Biochemist: The nanobody covers a surface made mostly of strands, with a few loop residues, on a lipocalin-like domain-containing protein from Segetibacter.

The target is: MKKSFFCLLLITLVSGSIKAQLANSKWKGVLELGSPVNVSFEFGKDTLAVMNLDQSSVLETMIYKVTNSTFTLVKVSGQSDCETSTIGKYKYEIKENTLILTTIEDVCEDRGPVLNNLKLVKNT

The starting binder is: QVQLVETGGGLVQPGGSLRLSCTASGFTSDIVFMTWYRQAPGKQRELVAVILMSGPLTNYTDSVRGRFTISRDNTKNMVYLQMNSLKPEDTAVYYCNVDGSSSWGQGTQVTVSS

Structural biologist: All structures and outcomes here are computed predictions, not measurements. Numbering runs sequentially along each chain rather than by an antibody scheme. That target surface combines hydrophobic Ile63, Val74, Val76 and Ile87 with charged Lys45, Asp46, Lys65 and Lys89.

Biochemist: Binder Val50, in CDR2, grazes target Ile63, Val74 and Ser85. Does V50L weaken binding?

Structural biologist: No, predicted binding is stronger, and this mutant becomes the reference, our best design so far. Leu50 grazes the same residues, while binder Leu57 leaves target Ile63 and binder Tyr60 loses a backbone hydrogen bond to target Thr84. The contacts don't explain the gain.

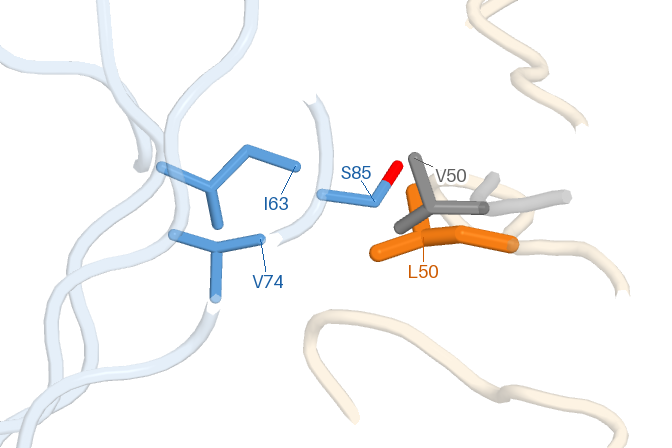
V50L is shown near target Ile63, Val74 and Ser85, with the old side chain gray, the new one orange and target residues blue. Each close-up shows one of several predicted models, with close polar atoms joined by dashes; the description keeps to bonds found in a majority of the models.

Biochemist: Binder Val32, in CDR1, rests against target Asp46 and Lys65. Tell me whether V32E affects binding.

Structural biologist: It seems to: predicted binding weakens sharply. No reliable pose emerges, but a carboxylate beside target Asp46 would probably be repelled.

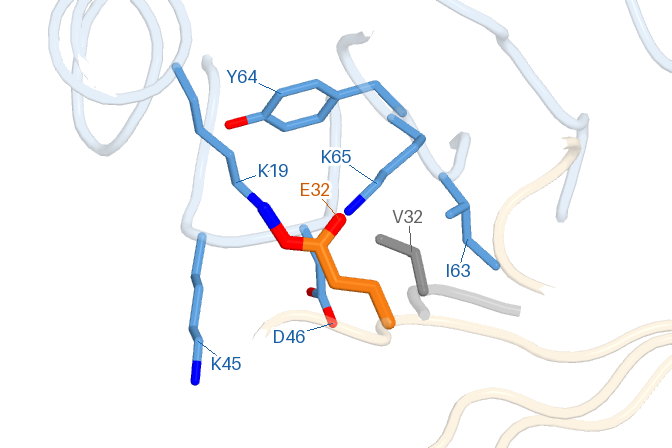
V32E is shown near target Asp46, Ile63 and Lys65.

Biochemist: Binder Leu52, in CDR2, lies against target Ile63. Compared with the reference, does L52V improve binding?

Structural biologist: No, predicted binding declines steeply, and the binder's placement becomes uncertain. The shorter valine may fail to reach that hydrophobic partner.

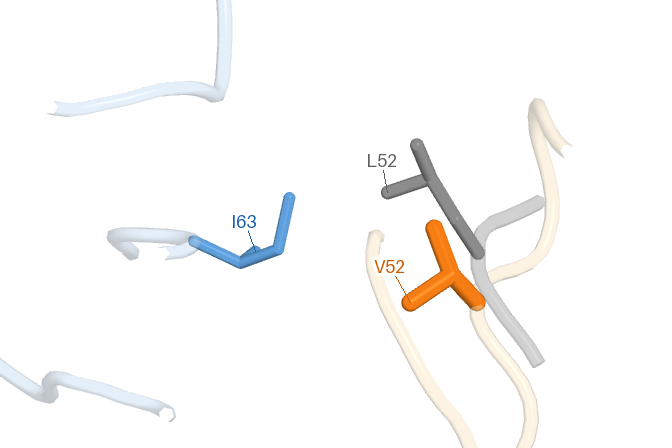
L52V is shown beside target Ile63.

Biochemist: Binder Ser29, in CDR1, hydrogen-bonds to target Lys65. Is S29P an upgrade?

Structural biologist: No, a predicted downgrade. Proline makes no lasting target contact, and its ring may constrain the loop unfavorably.

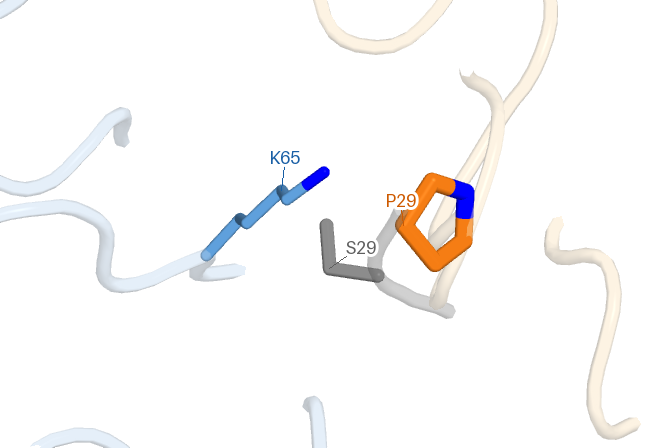
S29P is shown beside target Lys65.

Biochemist: Binder Phe33 in CDR1 covers target Ile63, Val74 and Ile87. Binder Asn59 in CDR2 hydrogen-bonds to target Ser85, and binder Asp99 in CDR3 forms a salt bridge with target Lys65. Does F33G+N59D+D99L weaken binding?

Structural biologist: Yes, it is predicted to be far weaker, with no dependable pose. Removing both an aromatic ring and a charge pair could be costly, but no single edit can be blamed.

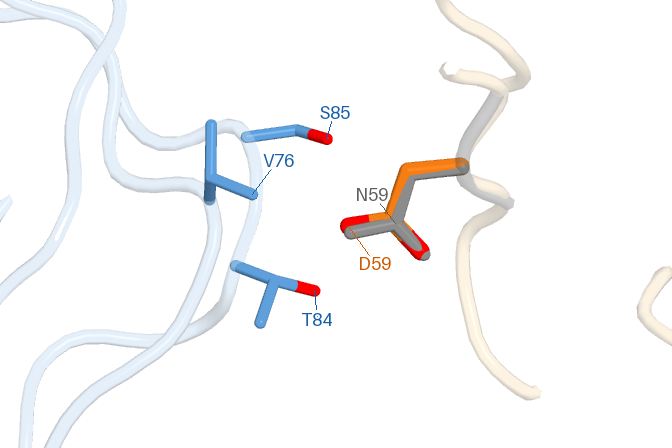
N59D is laid onto the earlier design's pose near target Val76, Thr84 and Ser85.

Biochemist: Tell me whether N59Y alone, replacing the asparagine bonded to target Ser85, affects binding.

Structural biologist: It seems to: modelled binding weakens. The pose is uncertain, though tyrosine may be too bulky for a spot where a small amide can hydrogen-bond.

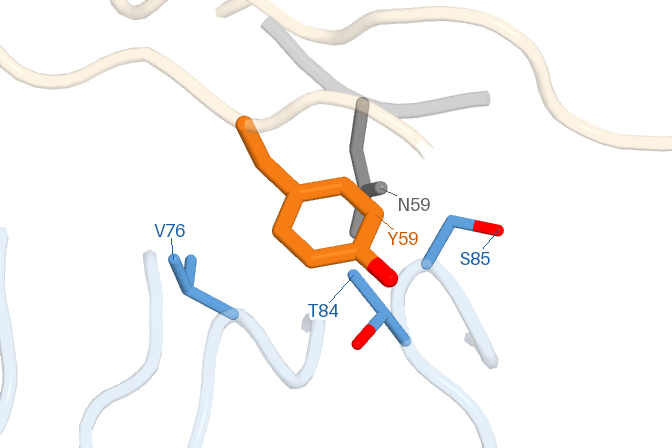
N59Y is shown near target Val76, Thr84 and Ser85.

Biochemist: S29G removes the binder hydroxyl that bonds to target Lys65. Does it improve on the reference?

Structural biologist: No, predicted binding is on a par, so the reference stays. Glycine has no persistent target contact, suggesting that the hydrogen bond contributes little.

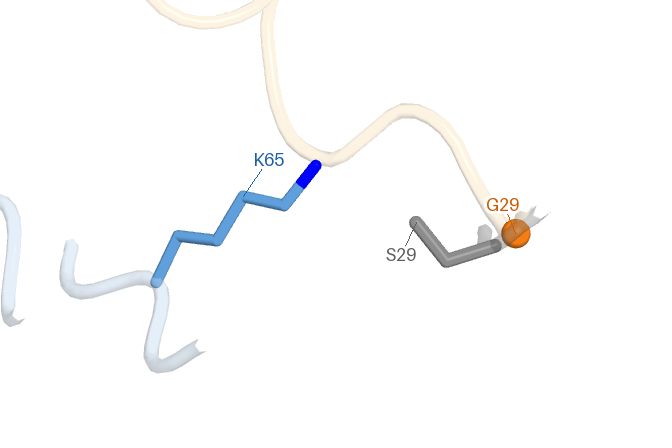
S29G is shown beside target Lys65.

Biochemist: S29N puts an amide in place of that same serine by target Lys65. Is it an upgrade?

Structural biologist: No, more of a sidegrade in the predictions, and it isn't kept. Asparagine also loses the contact. Since two replacements shed that bond harmlessly, proline's penalty probably comes from its backbone constraints.

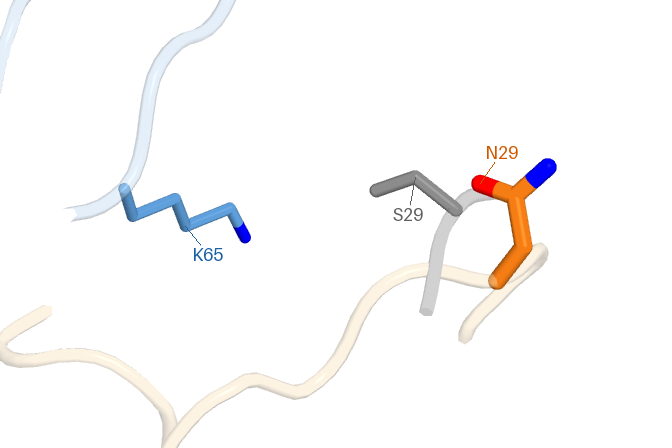
S29N is shown beside target Lys65.

Biochemist: Binder Leu50 skims target Ile63, Val74 and Ser85. Binder Ser54 in CDR2 hydrogen-bonds to target Asp46, and binder Gly100 in CDR3 makes a backbone hydrogen bond to target Lys89. Does L50R+S54M+G100D weaken binding?

Structural biologist: Yes, computed binding is far weaker, without a credible pose. Arginine may bury a charge against hydrophobic residues, and methionine lacks serine's hydroxyl, but the edits' effects can't be separated.

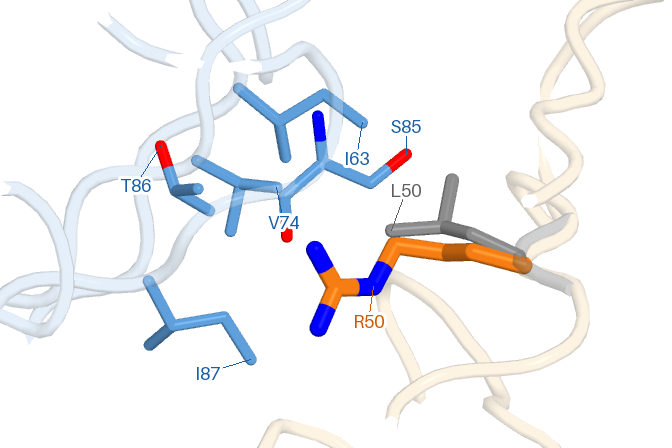
L50R is laid onto the earlier design's pose near target Ile63, Val74, Ser85 and Ile87.

Biochemist: Back to binder Leu52, against target Ile63. Tell me whether L52W affects binding.

Structural biologist: It seems to: predicted binding improves, making V50L+L52W the reference. Trp52 reaches target Thr47 as well as Ile63, so its broad ring probably covers this surface better. Binder Val32 gains contact with target Ile63, binder Phe33 with target Thr72, and binder Asn59 bonds to the backbone of target Thr84. Binder framework residue Leu47 loses contact with target Ser85.

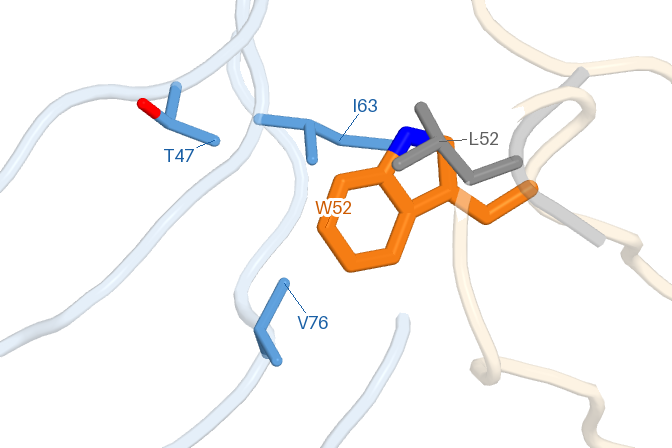
L52W is shown near target Thr47, Ile63 and Val76.

Biochemist: Binder Met53 in CDR2 and Ser101 in CDR3 have no consistent target contact, while Gly100 has its backbone bond to target Lys89. Does M53L+G100D+S101T improve on the reference?

Structural biologist: Yes, predicted binding improves, and all three edits join the reference. Binder Asp100 keeps the backbone bond, adds a salt bridge to target Lys89 and leans on target Ile87, which binder Phe33 leaves. Binder Thr101 just brushes that lysine, and Leu53 stays unengaged. The charge pair is a plausible reason, though it isn't isolated. G100D also appears in the earlier losing triple, so a poor combination needn't condemn each member.

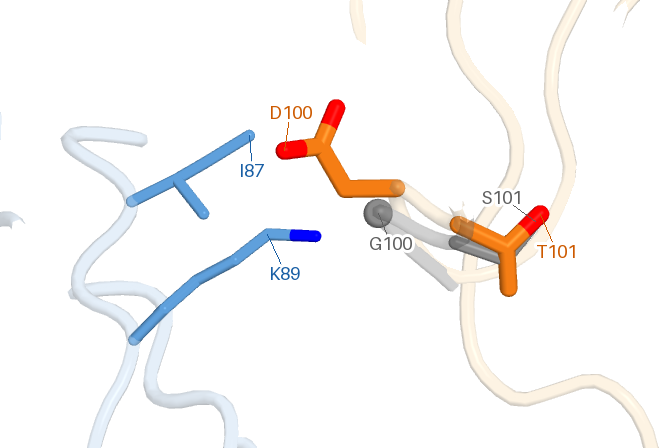
G100D+S101T is shown near target Ile87 and Lys89.

Biochemist: Binder Phe33 now sits on target Ile63, Thr72 and Val74. Is F33V an upgrade?

Structural biologist: No, a large predicted downgrade, with no trustworthy pose. Valine is hydrophobic but probably too small to span those strand residues as the ring does.

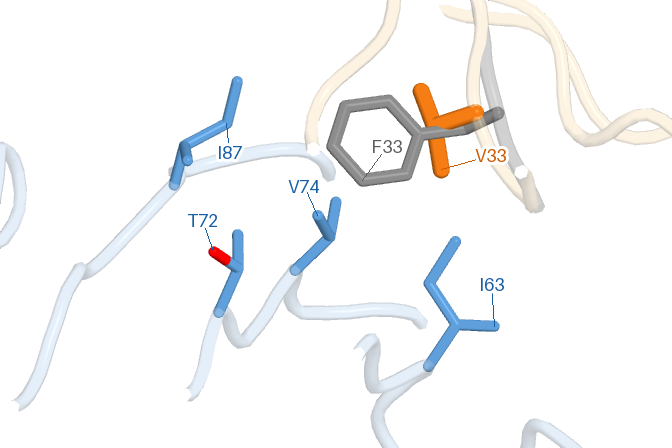
F33V is laid onto the earlier design's pose near target Ile63, Thr72 and Val74.

Biochemist: Binder Trp52 now contacts target Asp46, Thr47 and Ile63, hydrogen-bonding to the aspartate. Binder Asp100 engages target Ile87 and Lys89, and binder Thr101 brushes that lysine. Does W52L+D100G+T101S weaken binding?

Structural biologist: Yes, it is predicted to be much weaker. Binder Leu52 touches only target Ile63, while binder Gly100 keeps just the backbone bond and Ser101 still grazes the lysine. Among other shifts, binder Asp30 loses a salt bridge to target Lys45. Reduced packing and lost charge pairs may both contribute.

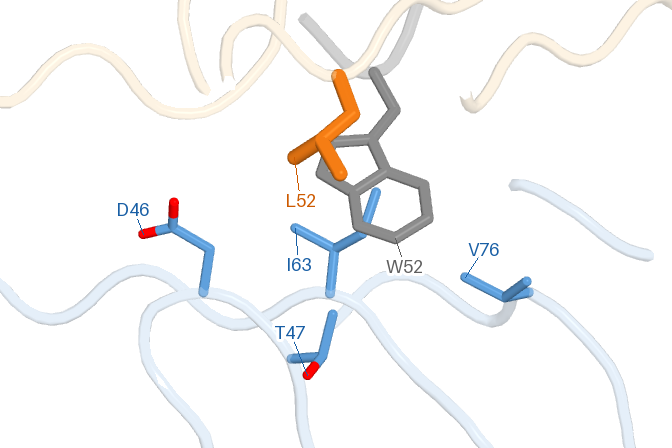
W52L is shown near target Asp46, Thr47 and Ile63.

Biochemist: Binder Val32 nestles against target Asp46, Ile63 and Lys65. Tell me whether V32L affects binding.

Structural biologist: It seems to: modelled binding weakens greatly. Leucine touches the same residues, but binder Phe33 loses target Ile63 and Thr72, and binder Asp30 loses its salt bridge. Binder Asn59 gains a bond to target Thr84, while binder Asp62 approaches the like-charged target Glu83. The extra bulk probably nudges the binder out of its fit.

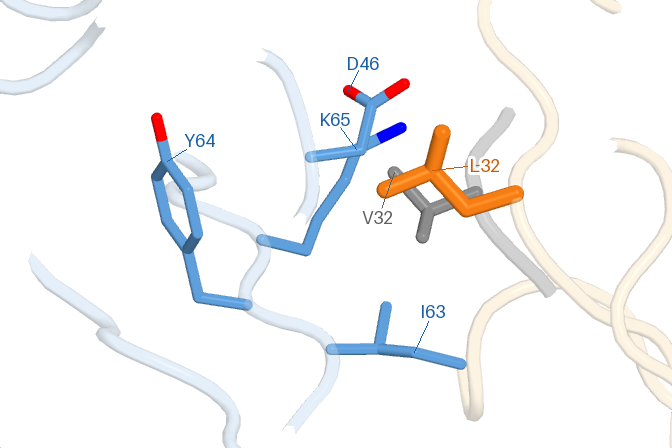
V32L is shown near target Asp46, Ile63 and Lys65.

Biochemist: Binder Phe33 covers target Ile63, Thr72 and Val74, binder Leu57 in CDR2 meets target Val76, and binder Asp100 pairs with target Lys89. Does F33I+L57N+D100Q improve on the reference?

Structural biologist: No, predicted binding declines severely, leaving the pose unresolved. The mutant gives up a ring, a hydrophobic side chain and a charge. Losing the ring might suffice, judging by F33V, but each edit's share is unknown.

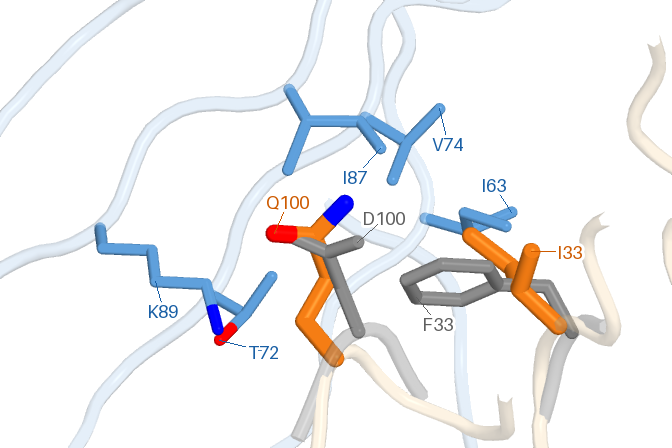
F33I+D100Q is laid onto the earlier design's pose near target Ile63, Thr72, Val74, Ile87 and Lys89.

Biochemist: W52L alone removes the binder's ring from target Asp46, Thr47 and Ile63. Is it an upgrade?

Structural biologist: No, a major predicted downgrade. Leucine retains only target Ile63 and cannot donate the ring's hydrogen bond. Binder Asp30, Val32 and Phe33 also lose contacts, although binder Leu47 regains target Ser85. This isolates the tryptophan's value and suggests that it helps seat CDR1 too.

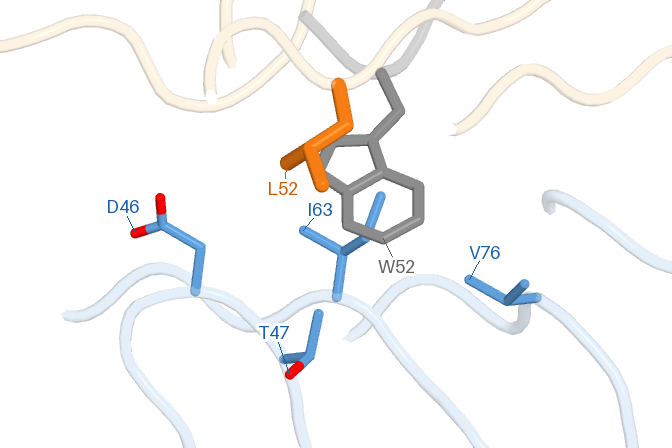
W52L is shown near target Asp46, Thr47, Ile63 and Val76.

Biochemist: Binder Ser29 and Ser54 hydrogen-bond to target Lys65 and Asp46 respectively, and binder Asp100 pairs with target Lys89. Does S29R+S54Y+D100E weaken binding?

Structural biologist: Yes, expected binding is far weaker, with no reliable placement. Arginine may repel target Lys65, tyrosine may crowd target Asp46, and glutamate may overreach its partner. This mutant can't distinguish those possibilities.

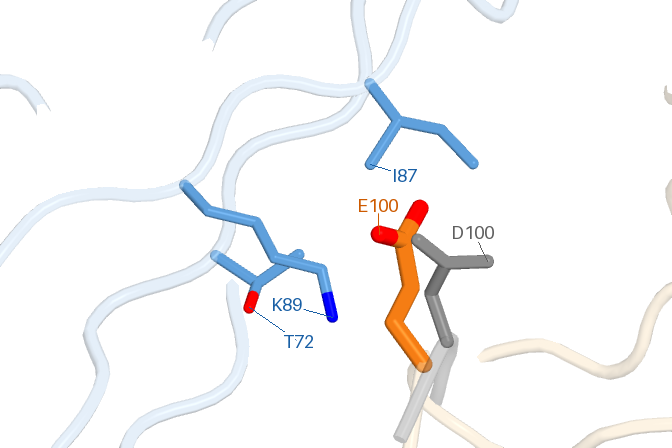
D100E is laid onto the earlier design's pose near target Thr72, Ile87 and Lys89.

Biochemist: Which design is best overall?

Structural biologist: The one carrying V50L+L52W+M53L+G100D+S101T. It is predicted to bind far better than the start, with a confidently modelled interface.

Its sequence is: QVQLVETGGGLVQPGGSLRLSCTASGFTSDIVFMTWYRQAPGKQRELVALIWLSGPLTNYTDSVRGRFTISRDNTKNMVYLQMNSLKPEDTAVYYCNVDDTSSWGQGTQVTVSS

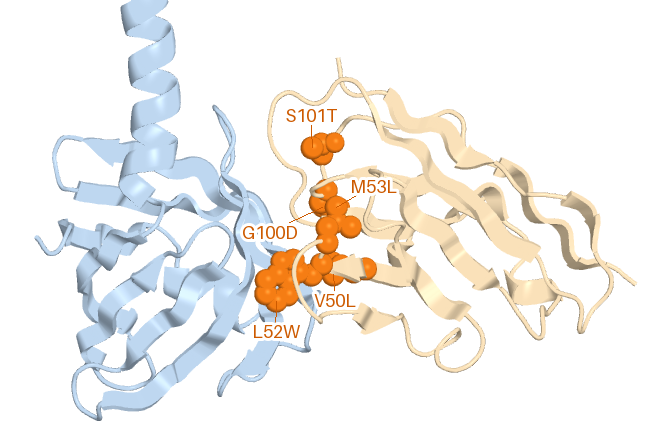
The whole final complex is shown with the target pale blue, the binder pale orange and side chains that differ from the start as orange spheres.

Biochemist: What does this target want from a binder?

Structural biologist: The predictions favor aromatic cover around target Ile63, supplied by binder Phe33 and Trp52, with a compact valine at binder position 32. Leucine is preferred to valine at binder position 50, and binder Leu57 covers target Val76.

Around that core, the favored design pairs binder Asp30, Asp99 and Asp100 with target Lys45, Lys65 and Lys89 respectively, though none of those pairs is tested alone. Small polar binder residues, Ser54 and Asn59, add hydrogen bonds, while position 29 accepts serine, glycine or asparagine.

The predictions argue against shrinking binder residues 33 or 52, adding bulk or negative charge at 32, and placing proline at 29 or tyrosine at 59. Arginine at 50 and larger residues at 54 are also suspect, but only on evidence from combined edits.